User: The target is a response regulator receiver modulated metal dependent phosphohydrolase from Pseudomonadota.

Target sequence: MDVKNVDILIVDDTPANLHLLASILKEEGYKIRPAANGEMALAAIASRAPDLILLDIKMPGMNGFEVCARLKSDPSTRNIPVLFISALTDVNDKLKAFSVGGLDYISKPFQFEEVKARVSTHLQLKELQNQMERKIEDGVRRIQQLNREIIDTQREVILTLGEICETRSHETGLHVRRVAEFSYLLAQLRGYEEAELIKHASPMHDIGKVAIPDYILNKPGKLTAEEWKIMKTHSELGFQMLSVSNRPLLRMAAIIAQQHHEKWDGGGYPLGLQGKNIHIAGRITAIADVLDALGHERCYKPAWAIDDILDFFNEQRGKHFDPVLIDLFMENLDQFLAKIEFFKQLDRFDATIV

Starting minibinder: MLALILIQLMELFYRMFSKVFKYFQRERRRRRDDDDDDDFRRGGGGDDDDDDDRRDARWAFEAFENMFEMFFEVFQKLERKFQRRQ

In silico complex, binder last:
């Protein structure tokens, strides 16, 4: 601690006491400001906060207890150490000094070594407290950074699982990224509070396809009725696989996996849910999944022209899809087209990298 | 950091594997209940049960093999990513 930068305010209505205390503490190297009364003390503190206050209790007008009470009631001044000055024999003043927030007590008549020691001790305690507060703040900042890294890593694992699941069906990993972005945009337009959660959960919507035999999953033609019955199981199996935790991300992923093939009219699977009985995340992901399937070239199918996609969504409004969500998509088509174009450029870039 | 991610991934795989196993047990039980409903019309259903059991076993085995391959590939990709960060 550098005593040359320490500023001490001495408050006493007796000029001899001010002079004496200033003399003692200037010898130690402190910068001293005197105040002759409580009003002057408060003005001096407001002008520039001192590092410590020596405060006489018995002063005409505003006494030392009143000055301390005002300082402790104000967040900007409550942490300034206050050492009271009073006559040795007054036990009630001593008890009251501590009750109003004073840290210590110096008796009159002054003993030079007591004044020096008490001032030095309380300055050192304040500095230690400041050092501890800084360490706590640094620790909190580090914990917050680690928490962000953990969350980002968990999201990266989810995305990686989704991408790998897609490569088994001869799709690029960009499908799950596109579905995530379309789902996010639609959830935001809908004003859904958990749009970020849908974004990060949607890459796993087809994880249940891990259990679909390759001869069904990658069949180039139409599935038979029995093959289709097996293919439909990916919805419920994905729900079961993801129902392994109460964490919000995995719960949302389980819901999306189960319900993203439900249809607004109740003609979907696996449960045949109708209308608003389908979770909103399932309704959002259903649109995003079909938009990607139609707007992206797939193994045996070229991408649809945008007008054909719009005609399909209009035709299926209120049948396959939630009509409110379709209206939001149509009203904000330019934002969805921008995302489609962005991913088309990203596909061309990935294809040219060796 | 990598060891913690690996432990979490292995725990996730174990829990997902358990769910998939229970799913196939429930599907096998449900299919047997459907066959029992039809038994009074059939003259000899014993061979059908053996073929269903073989098909269910093959389906379950292929599903578990695909799950193992998926988690192994996830592990390899994550290991490469974290090694590049060092």
């Amino acid at each position: 601690m550098d005593v040359k930068n320490v500023d001490i305010l001495i408050v006493d209505d007796t000029p001899a006491n001010l002079h004496l205390l200033a003399s003692i503490l200037k010898e130690e190297g402190y910068k001293i400001r005197p105040a002759a009364n409580g009003e002057m003390a408060l003005a001096a503190i407001a002008s520039r906060a001192p590092d410590l206050i020596l405060l006489d209790i018995k002063m005409p007008g505003m006494n030392g207890f009143e000055v301390c009470a005002r300082l402790k009631s104000d967040p900007s001044t409550r942490n300034i150490p206050v050492l009271f000055i009073s006559a040795l024999t007054d036990v009630n003043d001593k008890l009251k000094a501590f009750s109003v927030g004073g840290l210590d007590y110096i008796s009159k008549p002054f003993q030079f070594e007591e004044v020096k020691a008490r001032v030095s001790t309380h300055l050192q305690l304040k500095e230690l407290q400041n050092q501890m507060e800084r360490k706590i703040e640094d620790g909190v900042r580090r914990i917050q950074q680690l928490n962000r890294e953990i969350i980002d890593t968990q999201r990266e694992v989810i995305l990686t699982l989704g991408e790998i699941c897609e490569t088994r069906s001869h799709e690029t990993g960009l499908h799950v990224r596109r579905v995530a972005e379309f789902s996010y945009l639609l959830a935001q337009l809908r004003g859904y509070e958990e749009a970020e959660l849908i974004k990060h959960a949607s890459p796993m919507h087809d994880i249940g396809k891990v259990a679909i035999p390759d001869y069904i999953l990658n069949k180039p033609g139409k599935l038979t009725a029995e093959e289709w019955k097996i293919m439909k199981t990916h919805s419920e199996l994905g729900f079961q696989m993801l129902s392994v935790s109460n964490r919000p991300l995995l719960r949302m992923a389980a819901i999306i996996a189960q319900q993203h093939h439900e249809k607004w009219d109740g003609g979907g699977y696996p449960l045949g849910l109708q209308g608003k009985n389908i979770h909103i995340a399932g309704r959002i992901t259903a649109i995003a999944d079909v938009l990607d399937a139609l707007g992206h070239e797939r193994c045996y199918k070229p991408a649809w022209a945008i007008d054909d996609i719009l005609d399909f969504f209009n035709e299926q409004r209120g049948k396959h899809f939630d009509p409110v969500l379709i209206d939001l998509f149509m009203e904000n088509l330019d934002q969805f087209l921008a995302k489609i174009e962005f991913f088309k450029q990203l596909d061309r870039f990935d294809a040219t990298i060796v | 950091m990598l060891a913690l991610i690996l432990i979490q991934l292995m725990e996730l795989f174990y829990r997902m594997f358990s769910k998939v196993f229970k799913y196939f047990q429930r599907e096998r039980r449900r299919r047997r209940d459907d066959d029992d409903d039809d038994d009074f019309r059939r003259g000899g259903g014993g061979d059908d049960d053996d073929d269903d059991d073989r098909r269910d076993a093959r389906w379950a085995f292929e599903a578990f093999e695909n799950m193992f391959e998926m988690f192994f590939e996830v592990f390899q990709k994550l290991e490469r990513k974290f090694q590049r960060r060092q």

Model: All structures and binding effects here are computational predictions, with no experimental measurement behind them.

User: With the starting binder as the template, what comes of tyrosine in place of Arg15 and glutamate in place of Lys81?

Model: The pair scores level with the template, which stays. Tyr15 still rests against the target's Val244 but lacks arginine's hydrogen bond to its backbone. Glu81 gives up only glancing contacts. New contacts elsewhere, including a salt bridge from binder Glu11 to target Arg247, may offset the losses.

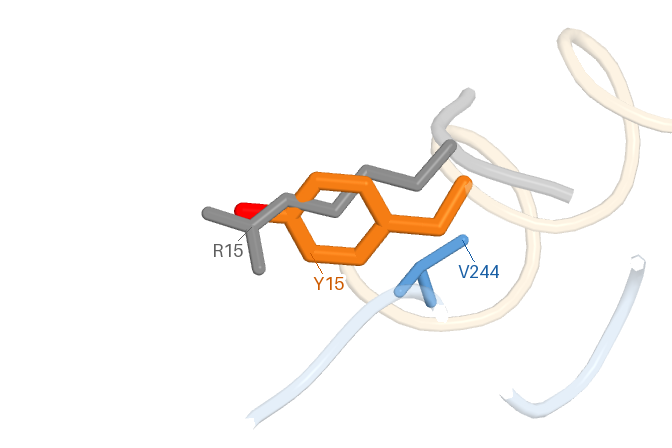
Tyrosine in place of Arg15 beside target Val244, with the old side chain gray, the new one orange and target residues blue. Only one of the repeated predictions is pictured each time, with dashes for its possible hydrogen bonds; the description keeps to bonds found in a majority of the models.

User: What about tyrosine in place of Ala63 and phenylalanine in place of Glu73?

Model: That scores below the template. Both rings reach further: Tyr63 adds the target's Val210 to Ala211, and Phe73 adds Thr160 to Ile164. Binder Arg85 loses its salt bridge to target Glu156, but the contacts don't clearly explain the drop.

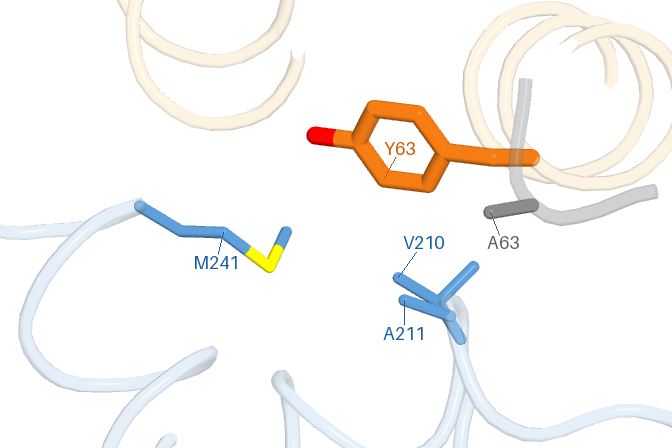
Tyrosine in place of Ala63, with target Val210, Ala211 and Met241.

User: And tryptophan in place of Tyr23, with glutamine in place of Glu69?

Model: This scores above the template and replaces it. Trp23, on the first helix, keeps the target's Leu237 and also reaches Thr233, so the broader ring plausibly covers more nonpolar surface. Position 69 has no stable contact either way, though removing its charge could matter. The Arg85 salt bridge disappears here too, so an improvement doesn't require it.

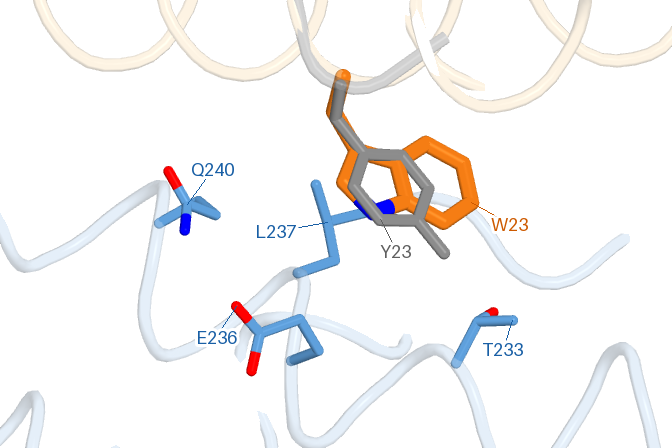
Tryptophan in place of Tyr23, with target Thr233, Glu236, Leu237 and Gln240.

User: Next come valine in place of Arg15, tryptophan in place of Met67, phenylalanine in place of Glu73 and valine in place of Phe82.

Model: Together they score far below the template. Val15 loses the backbone hydrogen bond to the target's Val244, Trp67 only grazes Val210 where methionine lay against it, and Val82 loses a faint touch on Thr153. Phe73 again adds Thr160. No single edit can be blamed.

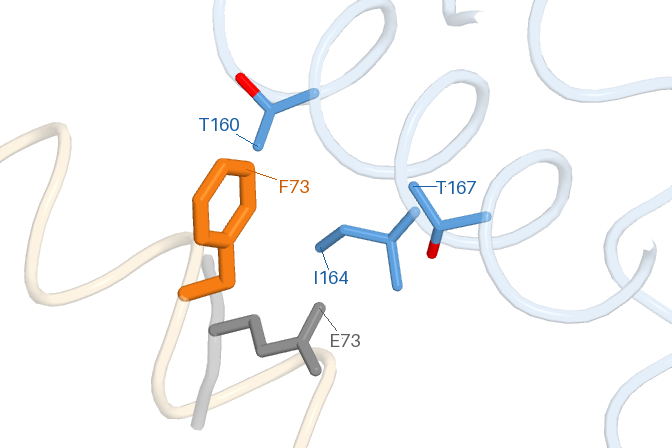
Phenylalanine in place of Glu73, with target Thr160, Ile164 and Thr167.

User: How about valine in place of Trp59 and glutamine in place of Ala63?

Model: The result scores far below the template. Trp59, on the second helix, lies against the target's Pro213 and Ile230 and hydrogen-bonds to the Ala211 backbone. Valine keeps only Pro213. Gln63 supplies its own bond to that backbone, which suggests that one polar link can't make up for the large ring.

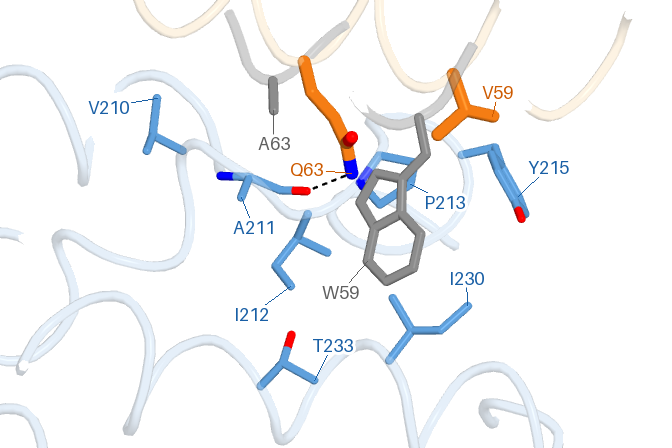
Valine in place of Trp59 and glutamine in place of Ala63, with target residues including Ala211, Pro213 and Ile230.

User: Take isoleucine in place of Val20, valine in place of Trp23, tyrosine in place of Ala63 and histidine in place of Lys81.

Model: That set scores far below the template, and its position on the target is too uncertain to read new contacts. In the template, Trp23 covers the target's Thr233 and Leu237, and Lys81 pairs with Glu156. Shrinking one and neutralizing the other could both hurt.

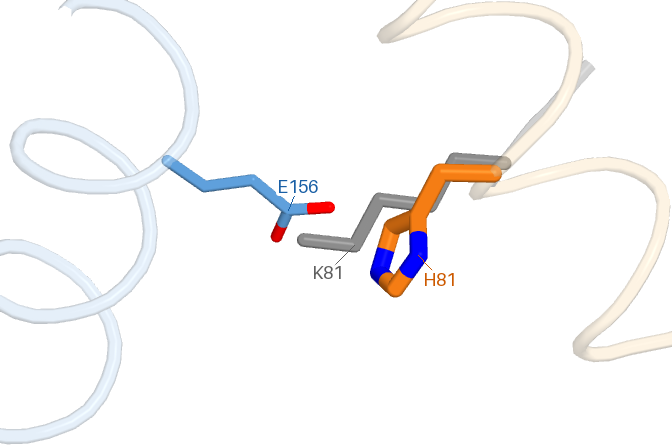
Histidine in place of Lys81 near target Glu156, with the variant laid onto the template's pose.

User: What do aspartate in place of Lys19 and serine in place of Glu62 do?

Model: They score below the template. Lys19 runs along the target's Gln240 and Val244 and hydrogen-bonds to the Ser243 backbone, while the short aspartate just brushes the first two. Ser62 escapes a like-charge approach to target Asp214, but loses the bond to its backbone and the contact with Pro213. Both side chains may simply be too short.

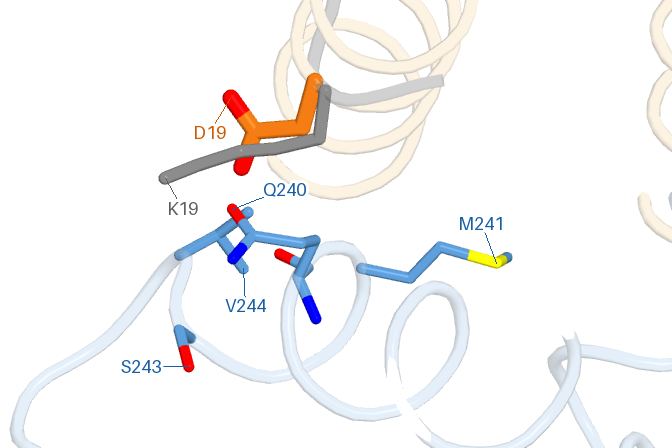
Aspartate in place of Lys19, with target Gln240, Met241, Ser243 and Val244.

User: Now leucine in place of Gln8, methionine in place of Val20, leucine in place of Met70 and arginine in place of Lys77?

Model: This combination scores above the template and becomes the new one. Leu8 meets the target's Thr153 and Gln154, where glutamine had no lasting contact. Met20 adds Leu237 to Met241. Leu70 keeps Leu161 and Ile164 and gains Cys165 and Val210, a good chemical match for this hydrophobic patch. Arg77 keeps Thr160, adds Ile164 and forms a salt bridge with Glu163. Binder Met1 and Leu4 also settle against target Thr153. Fuller packing probably helps, but no edit can take the credit alone.

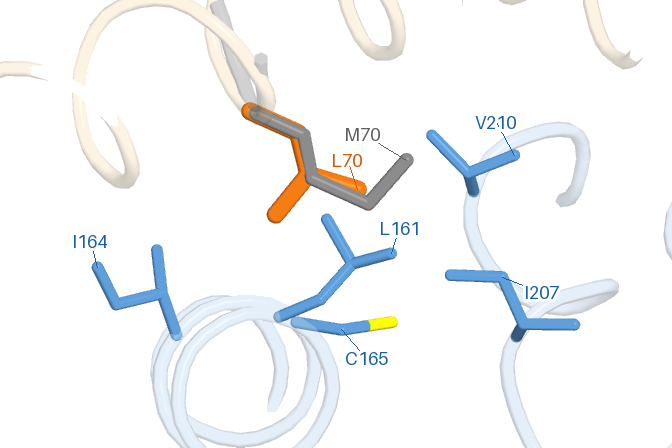
Leucine in place of Met70, with target Leu161, Ile164, Cys165, Ile207 and Val210.

User: And glutamine in place of Lys19, with leucine in place of Glu73?

Model: They score about even with the template, so it stays. Gln19 holds the target's Gln240 and Met241 but lets go of Val244 and the Ser243 backbone, so that hydrogen bond seems dispensable. Leu73 touches Ile164 just as glutamate does.

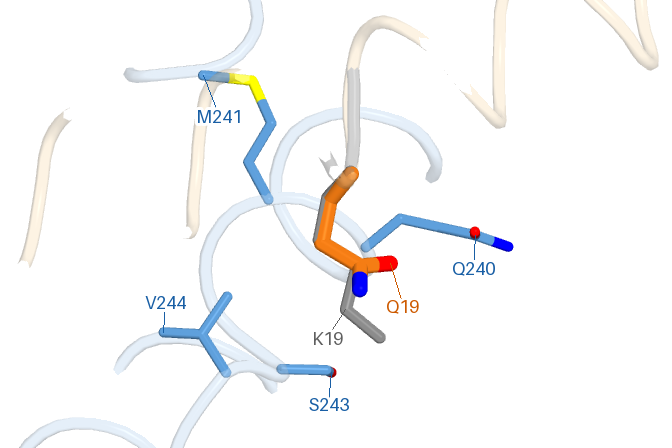
Glutamine in place of Lys19, with target Gln240, Met241, Ser243 and Val244.

User: Consider tyrosine in place of Ile5, aspartate in place of Lys19, phenylalanine in place of Leu70 and arginine in place of Glu73.

Model: The variant scores far below the template. Tyr5 and Arg73 gain hydrogen bonds to the target's Glu156 and Thr167, respectively. However, Phe70 loses Leu161 and Val210, Asp19 loses Met241 and Ser243, and binder Leu78 comes away from target Glu156 and Val157. The new polar links apparently don't repay the lost packing.

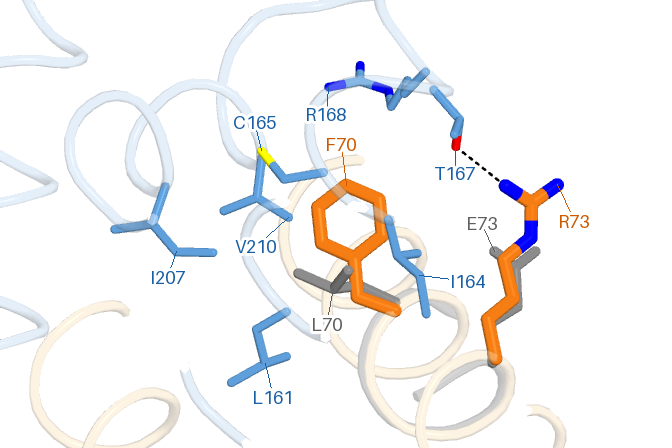
Phenylalanine in place of Leu70 and arginine in place of Glu73, with target residues including Leu161, Ile164, Thr167 and Val210.

User: What of tryptophan in place of Leu12, histidine in place of Glu62, aspartate in place of Asn66 and methionine in place of Arg77?

Model: Those score far below the template. Trp12 turns light touches into broad contact with the target's Val157, Leu161, Met204, Val244 and Leu250. But His62 leaves Pro213 and Asp214, Asp66 trades its Val210 backbone bond for a salt bridge to Arg168, and Met77 loses the Glu163 pairing and shifts to Glu156 and Val157. These losses could hide a benefit from tryptophan, or its bulk could displace the binder.

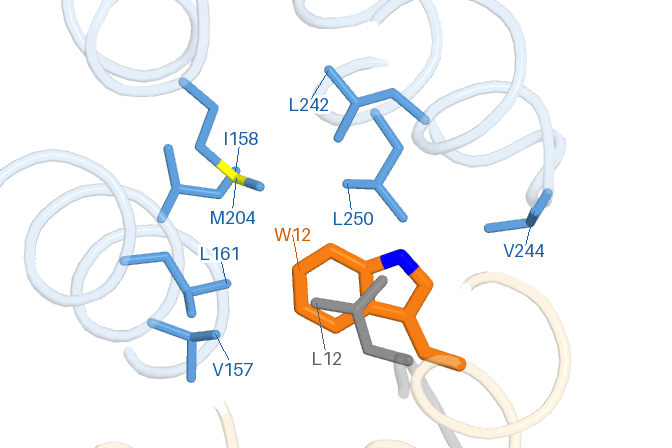
Tryptophan in place of Leu12, with target residues including Val157, Leu161, Met204, Val244 and Leu250.

User: Then isoleucine in place of Met16, tryptophan in place of Phe71, histidine in place of Lys81 and leucine in place of Arg85?

Model: This one scores far below the template. Ile16 keeps the target's Met241 but no longer reaches Ile207, and Trp71 touches Leu161 as phenylalanine does. His81 and Leu85 both give up salt bridges to Glu156, leaving that acid without its partners, which is a plausible cost.

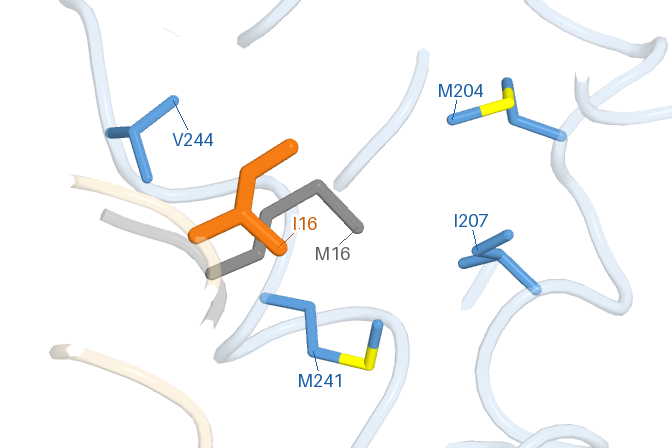
Isoleucine in place of Met16, with target Met204, Ile207, Met241 and Val244.

User: How do asparagine in place of Leu8, serine in place of Lys19, phenylalanine in place of Trp23 and isoleucine in place of Leu70 fare?

Model: They score below the template. Asn8 leaves the target's Thr153 and Gln154, Ser19 swaps its packing for a bond to the Gln240 backbone, and Ile70 loses Leu161. Phe23 keeps Thr233 and Leu237, so thinner packing at the other positions seems the likelier cause.

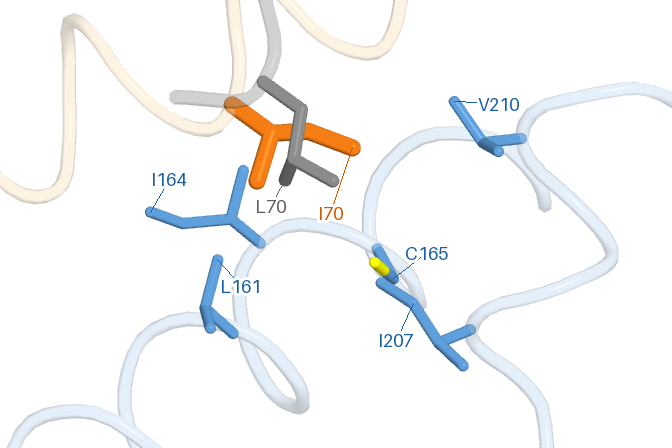
Isoleucine in place of Leu70, with target Leu161, Ile164, Cys165, Ile207 and Val210.

User: And glutamate in place of Arg31, with isoleucine in place of Val74?

Model: The pair scores far below the template. Reversing the charge at 31 removes a salt bridge to the target's Glu226. Ile74 keeps Thr160 and Leu161 but loses Ile164 despite being larger, hinting at a tight fit. Binder Met1 and Leu4 also slip off target Thr153. Either edit could be responsible.

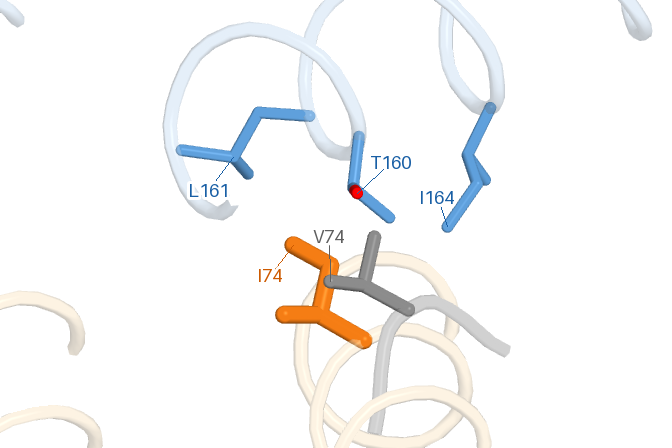
Isoleucine in place of Val74, with target Thr160, Leu161 and Ile164.

User: Which design comes out best, and what does this target want?

Model: The template from round eight scores above the start and has a confidently predicted interface. It carries Leu8, Met20, Trp23, Gln69, Leu70 and Arg77.

Final sequence: MLALILILLMELFYRMFSKMFKWFQRERRRRRDDDDDDDFRRGGGGDDDDDDDRRDARWAFEAFENMFQLFFEVFQRLERKFQRRQ

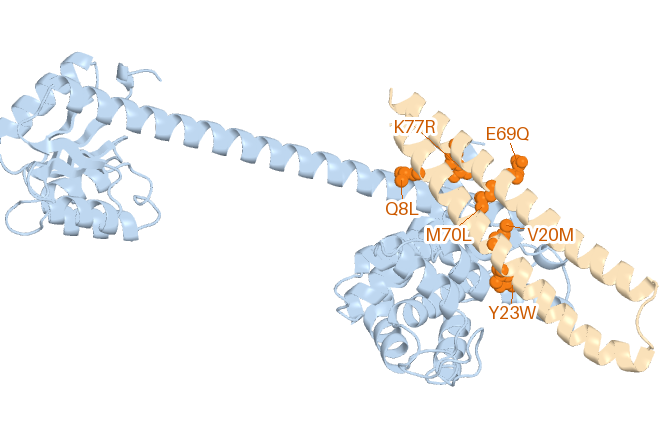
The final complex, with the target pale blue, the binder pale orange and the side chains that differ from the start as orange spheres.

The predictions favor well-fitted hydrophobic side chains on both binder helices, though edits always come in groups, so each preference is an inference. The first helix suits leucine at 8 against the target's Thr153, methionines at 16 and 20 around Ile207, Leu237 and Met241, and a large aromatic at 23. The second suits tryptophan at 59 by the target's Pro213 and Ile230, and leucine at 70 and valine at 74 against Leu161 and Ile164.

Around that core, they favor positive charges at binder positions 31, 77 and 81, facing the target's Glu226, Glu163 and Glu156. Binder Glu62 and Asn66 supply hydrogen bonds to the target's backbone, and position 19 seems to need a long side chain, lysine or glutamine.

The predictions argue against shrinking the aromatics at 23 and 59 to valine, enlarging Ala63, putting a ring at 70, or giving up nonpolar packing for an extra polar bond.